The target was a bacterial DUF4911 domain-containing protein.

Target sequence: MICRYFKVAHRDMVYLKFILEAYEGMNVMSTVDNKVGIIRIAIMPGFVEDMDALLADLGQKVVMEPVEWSDEPLGF

Starting minibinder sequence: SNNMTAAQLAARIYGDNAEEFAKSRKRGFVKDFSRDLLERYDRGELSEDEYEAYIDDVYAEQMKMVDEFADSVIALAAAQ

Predicted structure:
């Protein structure tokens, strides 16, 4: 499983949820930081190429800024 | 496969169910938009003016995007 993180406008979160739920077998969207507007998209094994193409397509209508993020503070 | 749009992928997934899918997802969006807006307002994250702008302007803009996506999925599924 690979996670992609994006900073998005809060006004677009419900729209992104609407879109990404159409592909619920390929991804899980979570809000990591509601105030800053960070979402996580966990991509299921075998769907990375398809999901990256889908996310690039969404990025043409919605500002989705890739960000570095970590949910696992192991040893640090 | 390569460089497929979101609407193309959904059209392949839903096929003959594209119209039912679109209708159901639109209802879900309306409910989720309303719930999110009210929760933010109740938490004090929005002024009254911001709340009204969401109802008057943002909802219309977002619903247009939802309608465009749904219409694209239906049209692409019908072309298969």
């Amino acid at each position: 499983m690979i996670c992609r993180y994006f900073k998005v406008a809060h006004r677009d979160m419900v729209y992104l949820k609407f879109i990404l739920e159409a592909y619920e077998g390929m991804n899980v969207m979570s809000t990591v930081d509601n105030k800053v507007g960070i979402i996580r998209i966990a991509i299921m094994p075998g769907f990375v190429e398809d999901m990256d193409a889908l996310l690039a397509d969404l990025g043409q209508k919605v500002v989705m800024e890739p960000v570095e993020w970590s949910d696992e503070p192991l040893g640090f | 496969s390569n460089n497929m749009t979101a609407a193309q992928l959904a059209a392949r997934i839903y096929g003959d169910n594209a119209e039912e899918f679109a209708k159901s997802r639109k209802r879900g969006f309306v409910k989720d938009f309303s719930r999110d807006l009210l929760e933010r307002y109740d938490r004090g994250e929005l002024s009254e003016d911001e709340y009204e702008a969401y109802i008057d302007d943002v909802y219309a803009e977002q619903m247009k995007m939802v309608d465009e996506f749904a219409d694209s999925v239906i049209a692409l599924a019908a072309a298969q």

All structures and binding effects described here were computed, and would need experiments to confirm them.

The first candidate, A10S, was predicted to form a far looser complex than the starting design. In the binder's first helix, A10 had packed against target Y23, and serine made a hydrogen bond to that residue instead. A hydroxyl must shed water to enter an interface, and the new bond probably did not repay that cost. The starting design remained the running best.

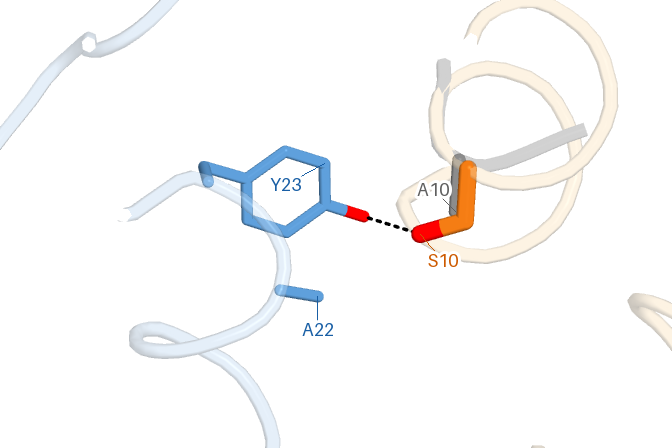
A10S beside target A22 and Y23, with the old side chain in gray, the new one in orange and target residues in blue. These views use one predicted model apiece and draw its polar contacts as dashes; the description keeps to bonds found in a majority of the models.

F29L was modelled as a much worse binder. From the second helix, F29 had rested against target V14, Y15 and F18, whereas the leucine candidate could not be placed reliably on the target. The broad aromatic ring apparently covered this nonpolar patch in a way that a smaller, branched side chain could not.

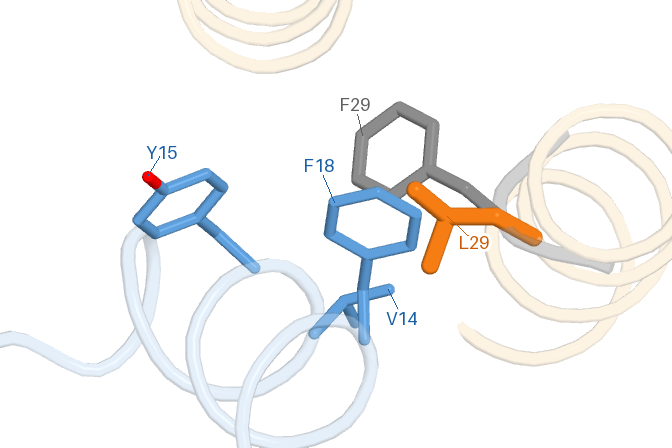
F29L overlaid on the earlier design's pose, with target V14, Y15 and F18.

For R40Y, the computed effect on binding was negative. Binder R40, in the second helix, had both packed against and hydrogen-bonded to target H10, while tyrosine lay against target M13. The salt bridge from binder D32 to target K17 and the hydrogen bond from binder Q62 to target D12 also disappeared. New contacts, including a salt bridge from binder R12 to target D50, seemingly did not compensate.

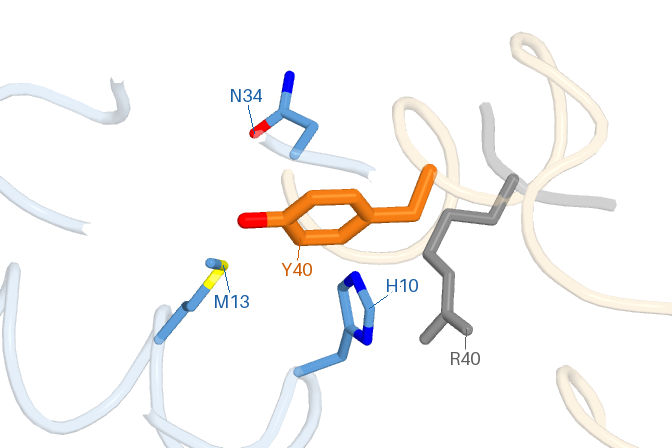
R40Y with target H10, M13 and N34.

The complex bearing F21Y/F69Y was expected to be about as tight as that of the running best. Both rings kept their partners: target A22 for position 21 in the second helix, and target F18 and I19 for position 69 in the third. Binder Y69 added a hydrogen bond to target Y23 without evident benefit, and the pair was not kept.

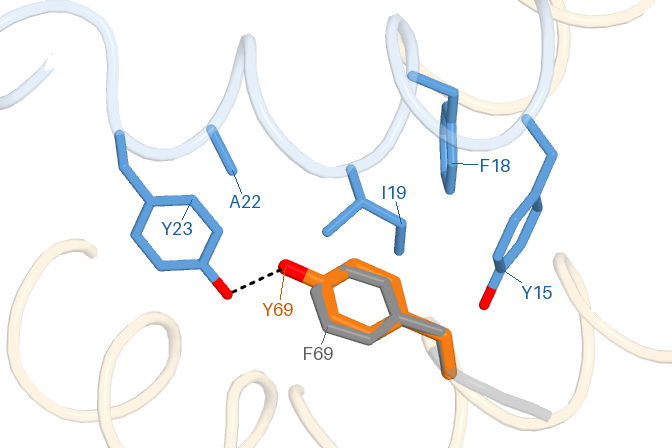
F69Y among target Y15, F18, I19, A22 and Y23.

D32I/V66A probably made a worse binder, according to the prediction. Isoleucine packed against target F18 and removed a negative charge near target E21, but gave up the salt bridge to target K17. In the third helix, A66 still reached target F18 but lost valine's contact with target Y15. Either loss could have been responsible.

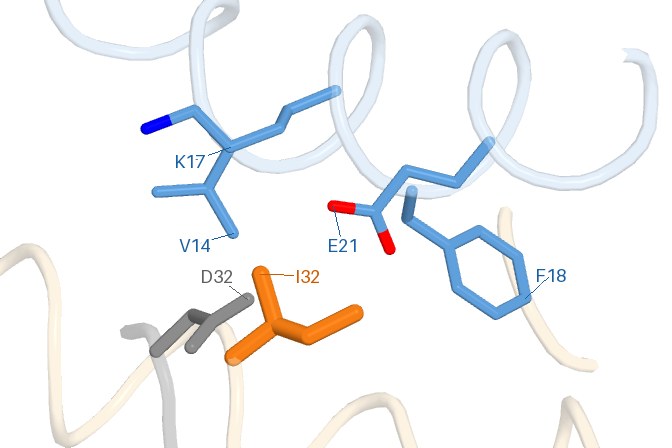
D32I with target V14, K17, F18 and E21.

Computed against the running best, A6M was positive for binding. In the first helix, A6 had made backbone hydrogen bonds to target Y23 and D57. Methionine preserved these and extended its side chain to target I19, L54, L58 and K61, while binder N2 gained packing against target E49. The long, flexible side chain probably filled a largely hydrophobic site that alanine could not reach. This candidate became the running best.

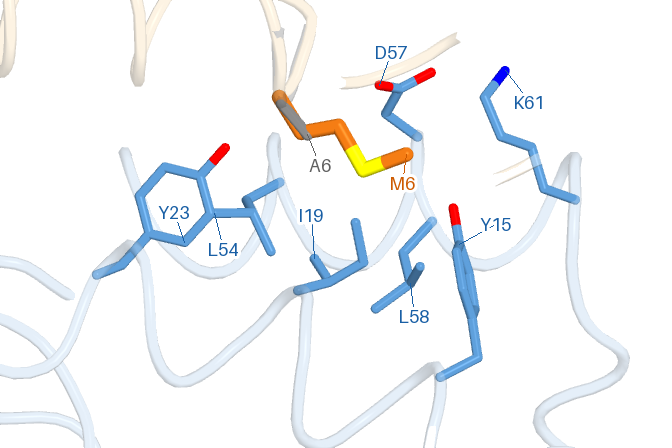
A6M with target residues including I19, Y23, L54, D57, L58 and K61.

With N2F/L9K, the predicted complex was looser than with the new running best. Binder N2, in the loop before the first helix, had hydrogen-bonded to target E49, but phenylalanine found no lasting partner. In the helix itself, K9 exchanged leucine's packing against target Y23 and M26 for a salt bridge to target D50. Both mutations removed contacts, so their effects could not be separated.

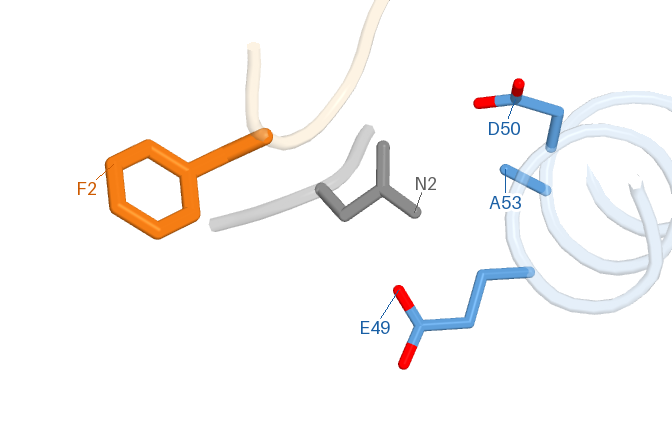
N2F with target E49, D50 and A53.

Y54F/V66S was predicted to be a far worse binder. In the third helix, Y54 had lain against target R11, and V66 against target Y15 and F18. No dependable bound arrangement emerged for the candidate, so its contacts were unknown. A polar serine beside aromatic rings was a plausible cause, although loss of the tyrosine hydroxyl could also have mattered.

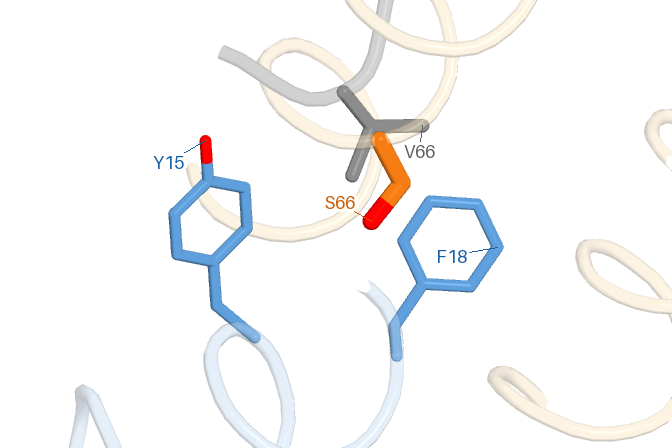
V66S with target Y15 and F18.

The computed outcome of L9M was essentially flat. Methionine left target Y23 and M26 and settled against target D50, A53 and L54. One set of packing contacts apparently substituted for another, and leucine was retained.

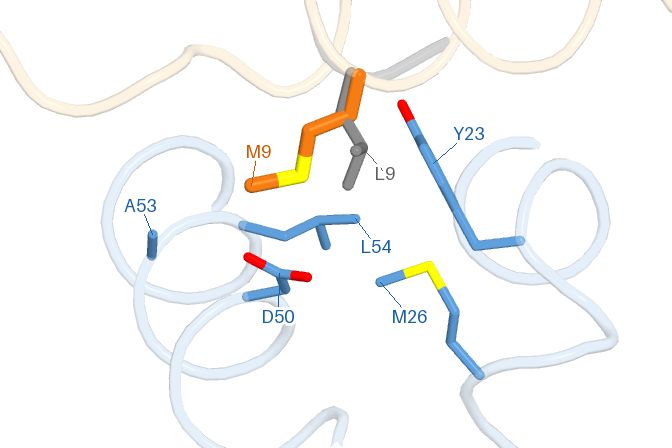
L9M with target Y23, M26, D50, A53 and L54.

The binder bearing F33I/R40T was expected to hold the target far more loosely. In the second helix, F33 had only grazed target V14, and isoleucine packed against it; T40, like the arginine, contacted target H10. Elsewhere, binder L9 gained contact with target D50 and L54, but binder M6 lost target L54 and binder Q62 lost its hydrogen bond to target D12. The contacts at the mutated positions did not explain so large a decline.

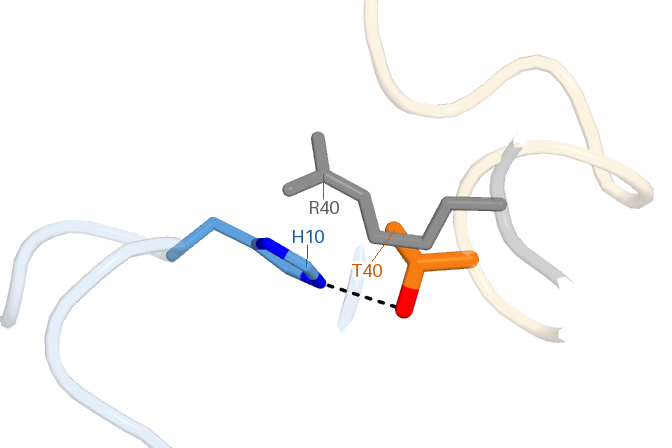
R40T beside target H10.

F29M/F69I emerged from the modelling as a much worse binder. Between them, the phenylalanines had covered target V14, Y15, F18 and I19, and without them the binder's placement was uncertain. This agreed with F29L in suggesting a need for a ring at position 29, though F69I may have contributed.

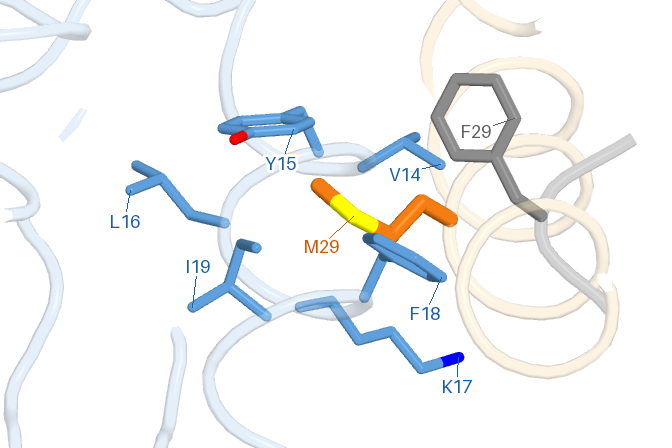
F29M overlaid on the earlier design's pose, with target V14 through I19.

D32G was computed to be negative for binding. Aspartate had formed a salt bridge with target K17, despite the nearby like charge of target E21, whereas glycine merely brushed target V14. As with the isoleucine candidate, losing the bridge was a likely cost. Glycine's flexibility may also have destabilized the helix.

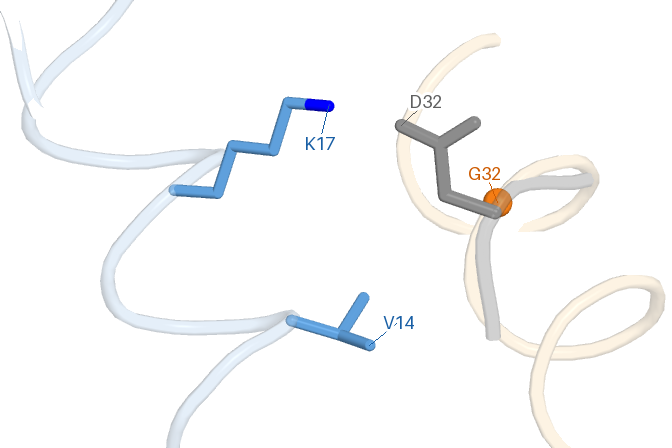
D32G with target V14 and K17.

The complex bearing R25A/A70L was predicted to be tighter than that of the running best. In the second helix, alanine gave up arginine's salt bridge to target E21 and its hydrogen bond to the backbone of target F18, yet still packed against that residue. In the third helix, A70 had made no persistent contact, and leucine now reached the same F18. A more nonpolar enclosure for this ring may have outweighed the lost polar bonds, although neither mutation was tested alone. Both joined A6M in the running best.

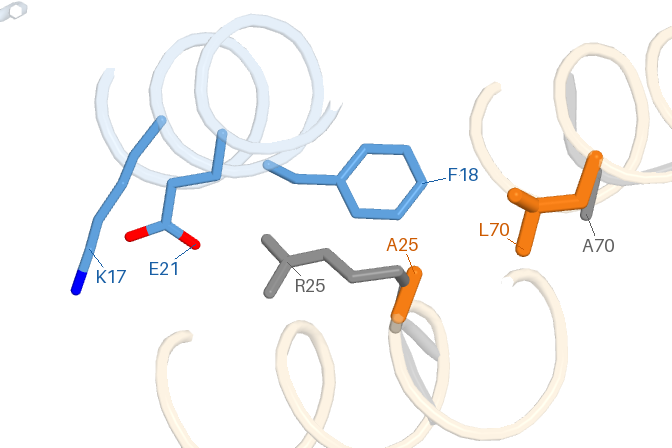
R25A/A70L with target K17, F18 and E21.

V66L was modelled as a far worse binder. Valine had packed against target Y15 and F18, but leucine only skimmed target Y15 and I19. Binder A25 and F69 also lost their packing against target F18, suggesting that the longer side chain disturbed a closely fitted cluster.

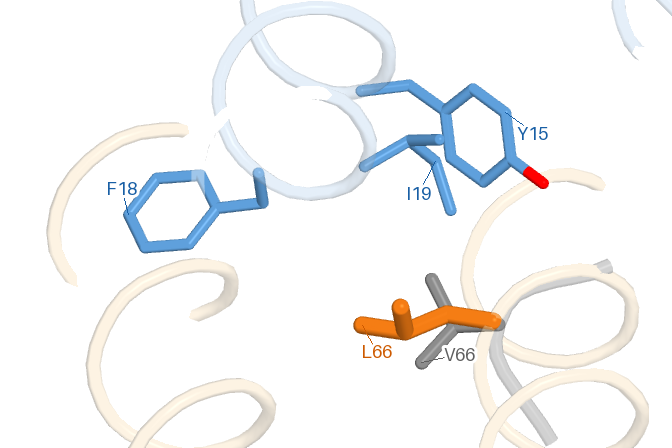
V66L with target Y15, F18 and I19.

For F21L, the calculated effect on binding was unfavorable. Binder F21 had rested on target A22, while leucine made no sustained contact with the target. Since tyrosine had preserved this packing, the position probably needed the reach of an aromatic ring.

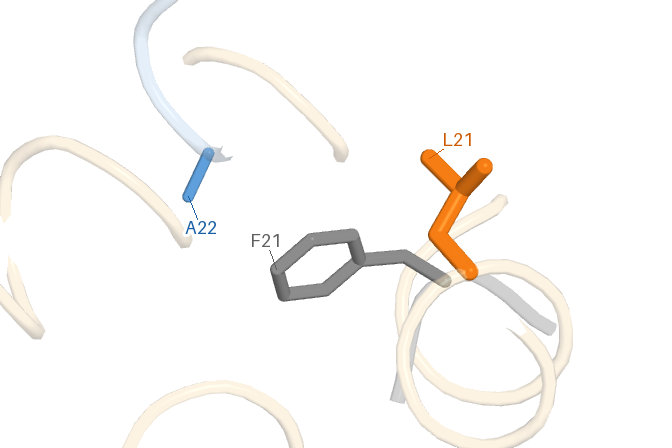
F21L beside target A22.

With Q62Y/F69L, the complex was expected to be much looser. In the third helix, Y62 kept a hydrogen bond to target D12 and packed against target D12 and Y15, but lost glutamine's bond to the backbone of target R11. Binder L69 scarcely reached target I19 and no longer met target F18, and the salt bridge from binder D32 to target K17 also vanished. Poorer coverage of the hydrophobic patch was a plausible cause, but neither mutation was isolated.

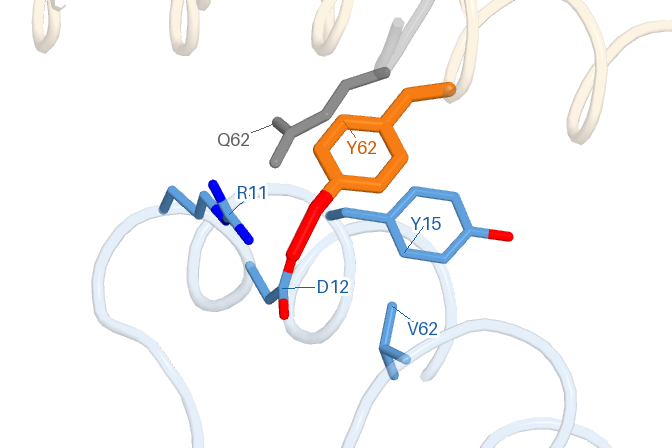
Q62Y with target R11, D12, Y15 and V62.

L9K/Y14I was predicted to give a much poorer binder. Lysine retained contact with target Y23 but not M26, and this time formed no salt bridge. Also in the first helix, I14 packed against target A22, where tyrosine had hydrogen-bonded to the backbone. An unpaired charge, the missing hydrogen bond or both could have accounted for the decline.

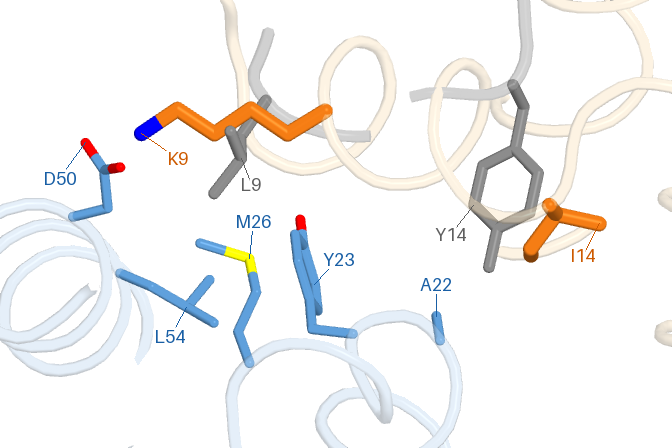
L9K/Y14I with target A22, Y23, M26, D50 and L54.

Computed against the running best, M6N was negative for binding. Asparagine kept the backbone hydrogen bonds and added bonds to target D57 and the backbone of target L54, packing against both. However, it lost methionine's contacts with target I19 and L58. Together with A6M, this suggested that nonpolar reach mattered more here than extra hydrogen bonds.

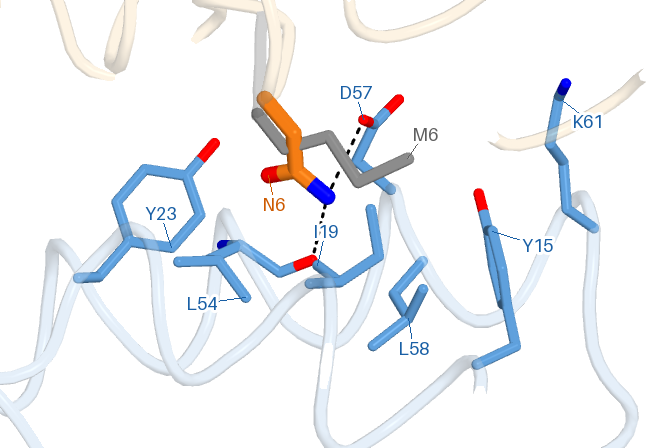
M6N with target residues including I19, Y23, L54, D57 and L58.

The complex bearing F33Y was predicted to be about as tight as that of the running best. Tyrosine turned a glancing contact with target V14 into fuller packing, but this apparently added little, and phenylalanine was retained.

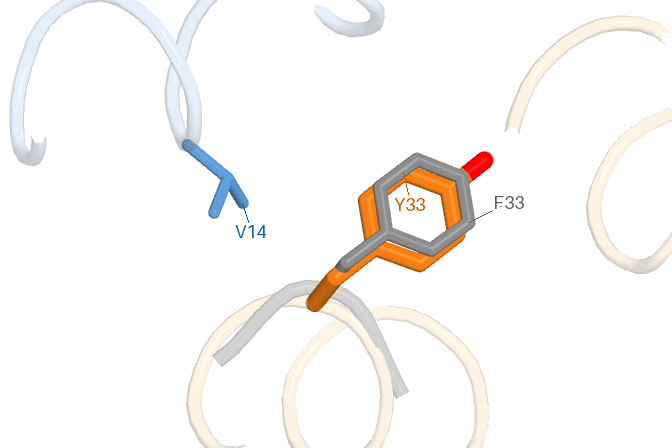
F33Y beside target V14.

The best design overall therefore carried A6M/R25A/A70L. It was predicted to bind far better than the starting design, and its interface was modelled with confidence.

Final sequence: SNNMTMAQLAARIYGDNAEEFAKSAKRGFVKDFSRDLLERYDRGELSEDEYEAYIDDVYAEQMKMVDEFLDSVIALAAAQ

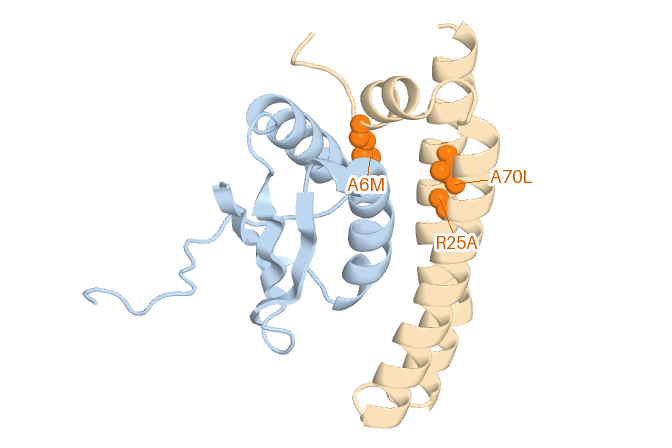
The final complex, with the target in pale blue, the binder in pale orange and the side chains changed by A6M/R25A/A70L as orange spheres.

For this target, the predictions favored closely fitted nonpolar coverage of its V14, Y15, F18 and I19. The binder supplied this with phenylalanine at 29, valine at 66, an aromatic ring at 69, and the pairing of alanine at 25 with leucine at 70. They also favored a long hydrophobic side chain at binder position 6, reaching target I19, L54 and L58, along with alanine at 10 against target Y23, leucine or methionine at 9, and an aromatic ring at 21 against target A22. Around this packing, the best design retained polar links from binder N2, Y14, D32, E61 and Q62 to target E49, A22, K17, R11 and D12, respectively.

The predictions argued against polar replacements at binder positions 6 and 10, leucine in place of the rings at 21 and 29, and replacement of D32 or R40. Position 66 appeared sensitive to shape: leucine was strongly disfavored, and smaller residues occurred only in pairs that fared worse, as did lysine at 9. An added hydrogen bond or salt bridge did not improve predicted binding when existing hydrophobic packing was given up for it.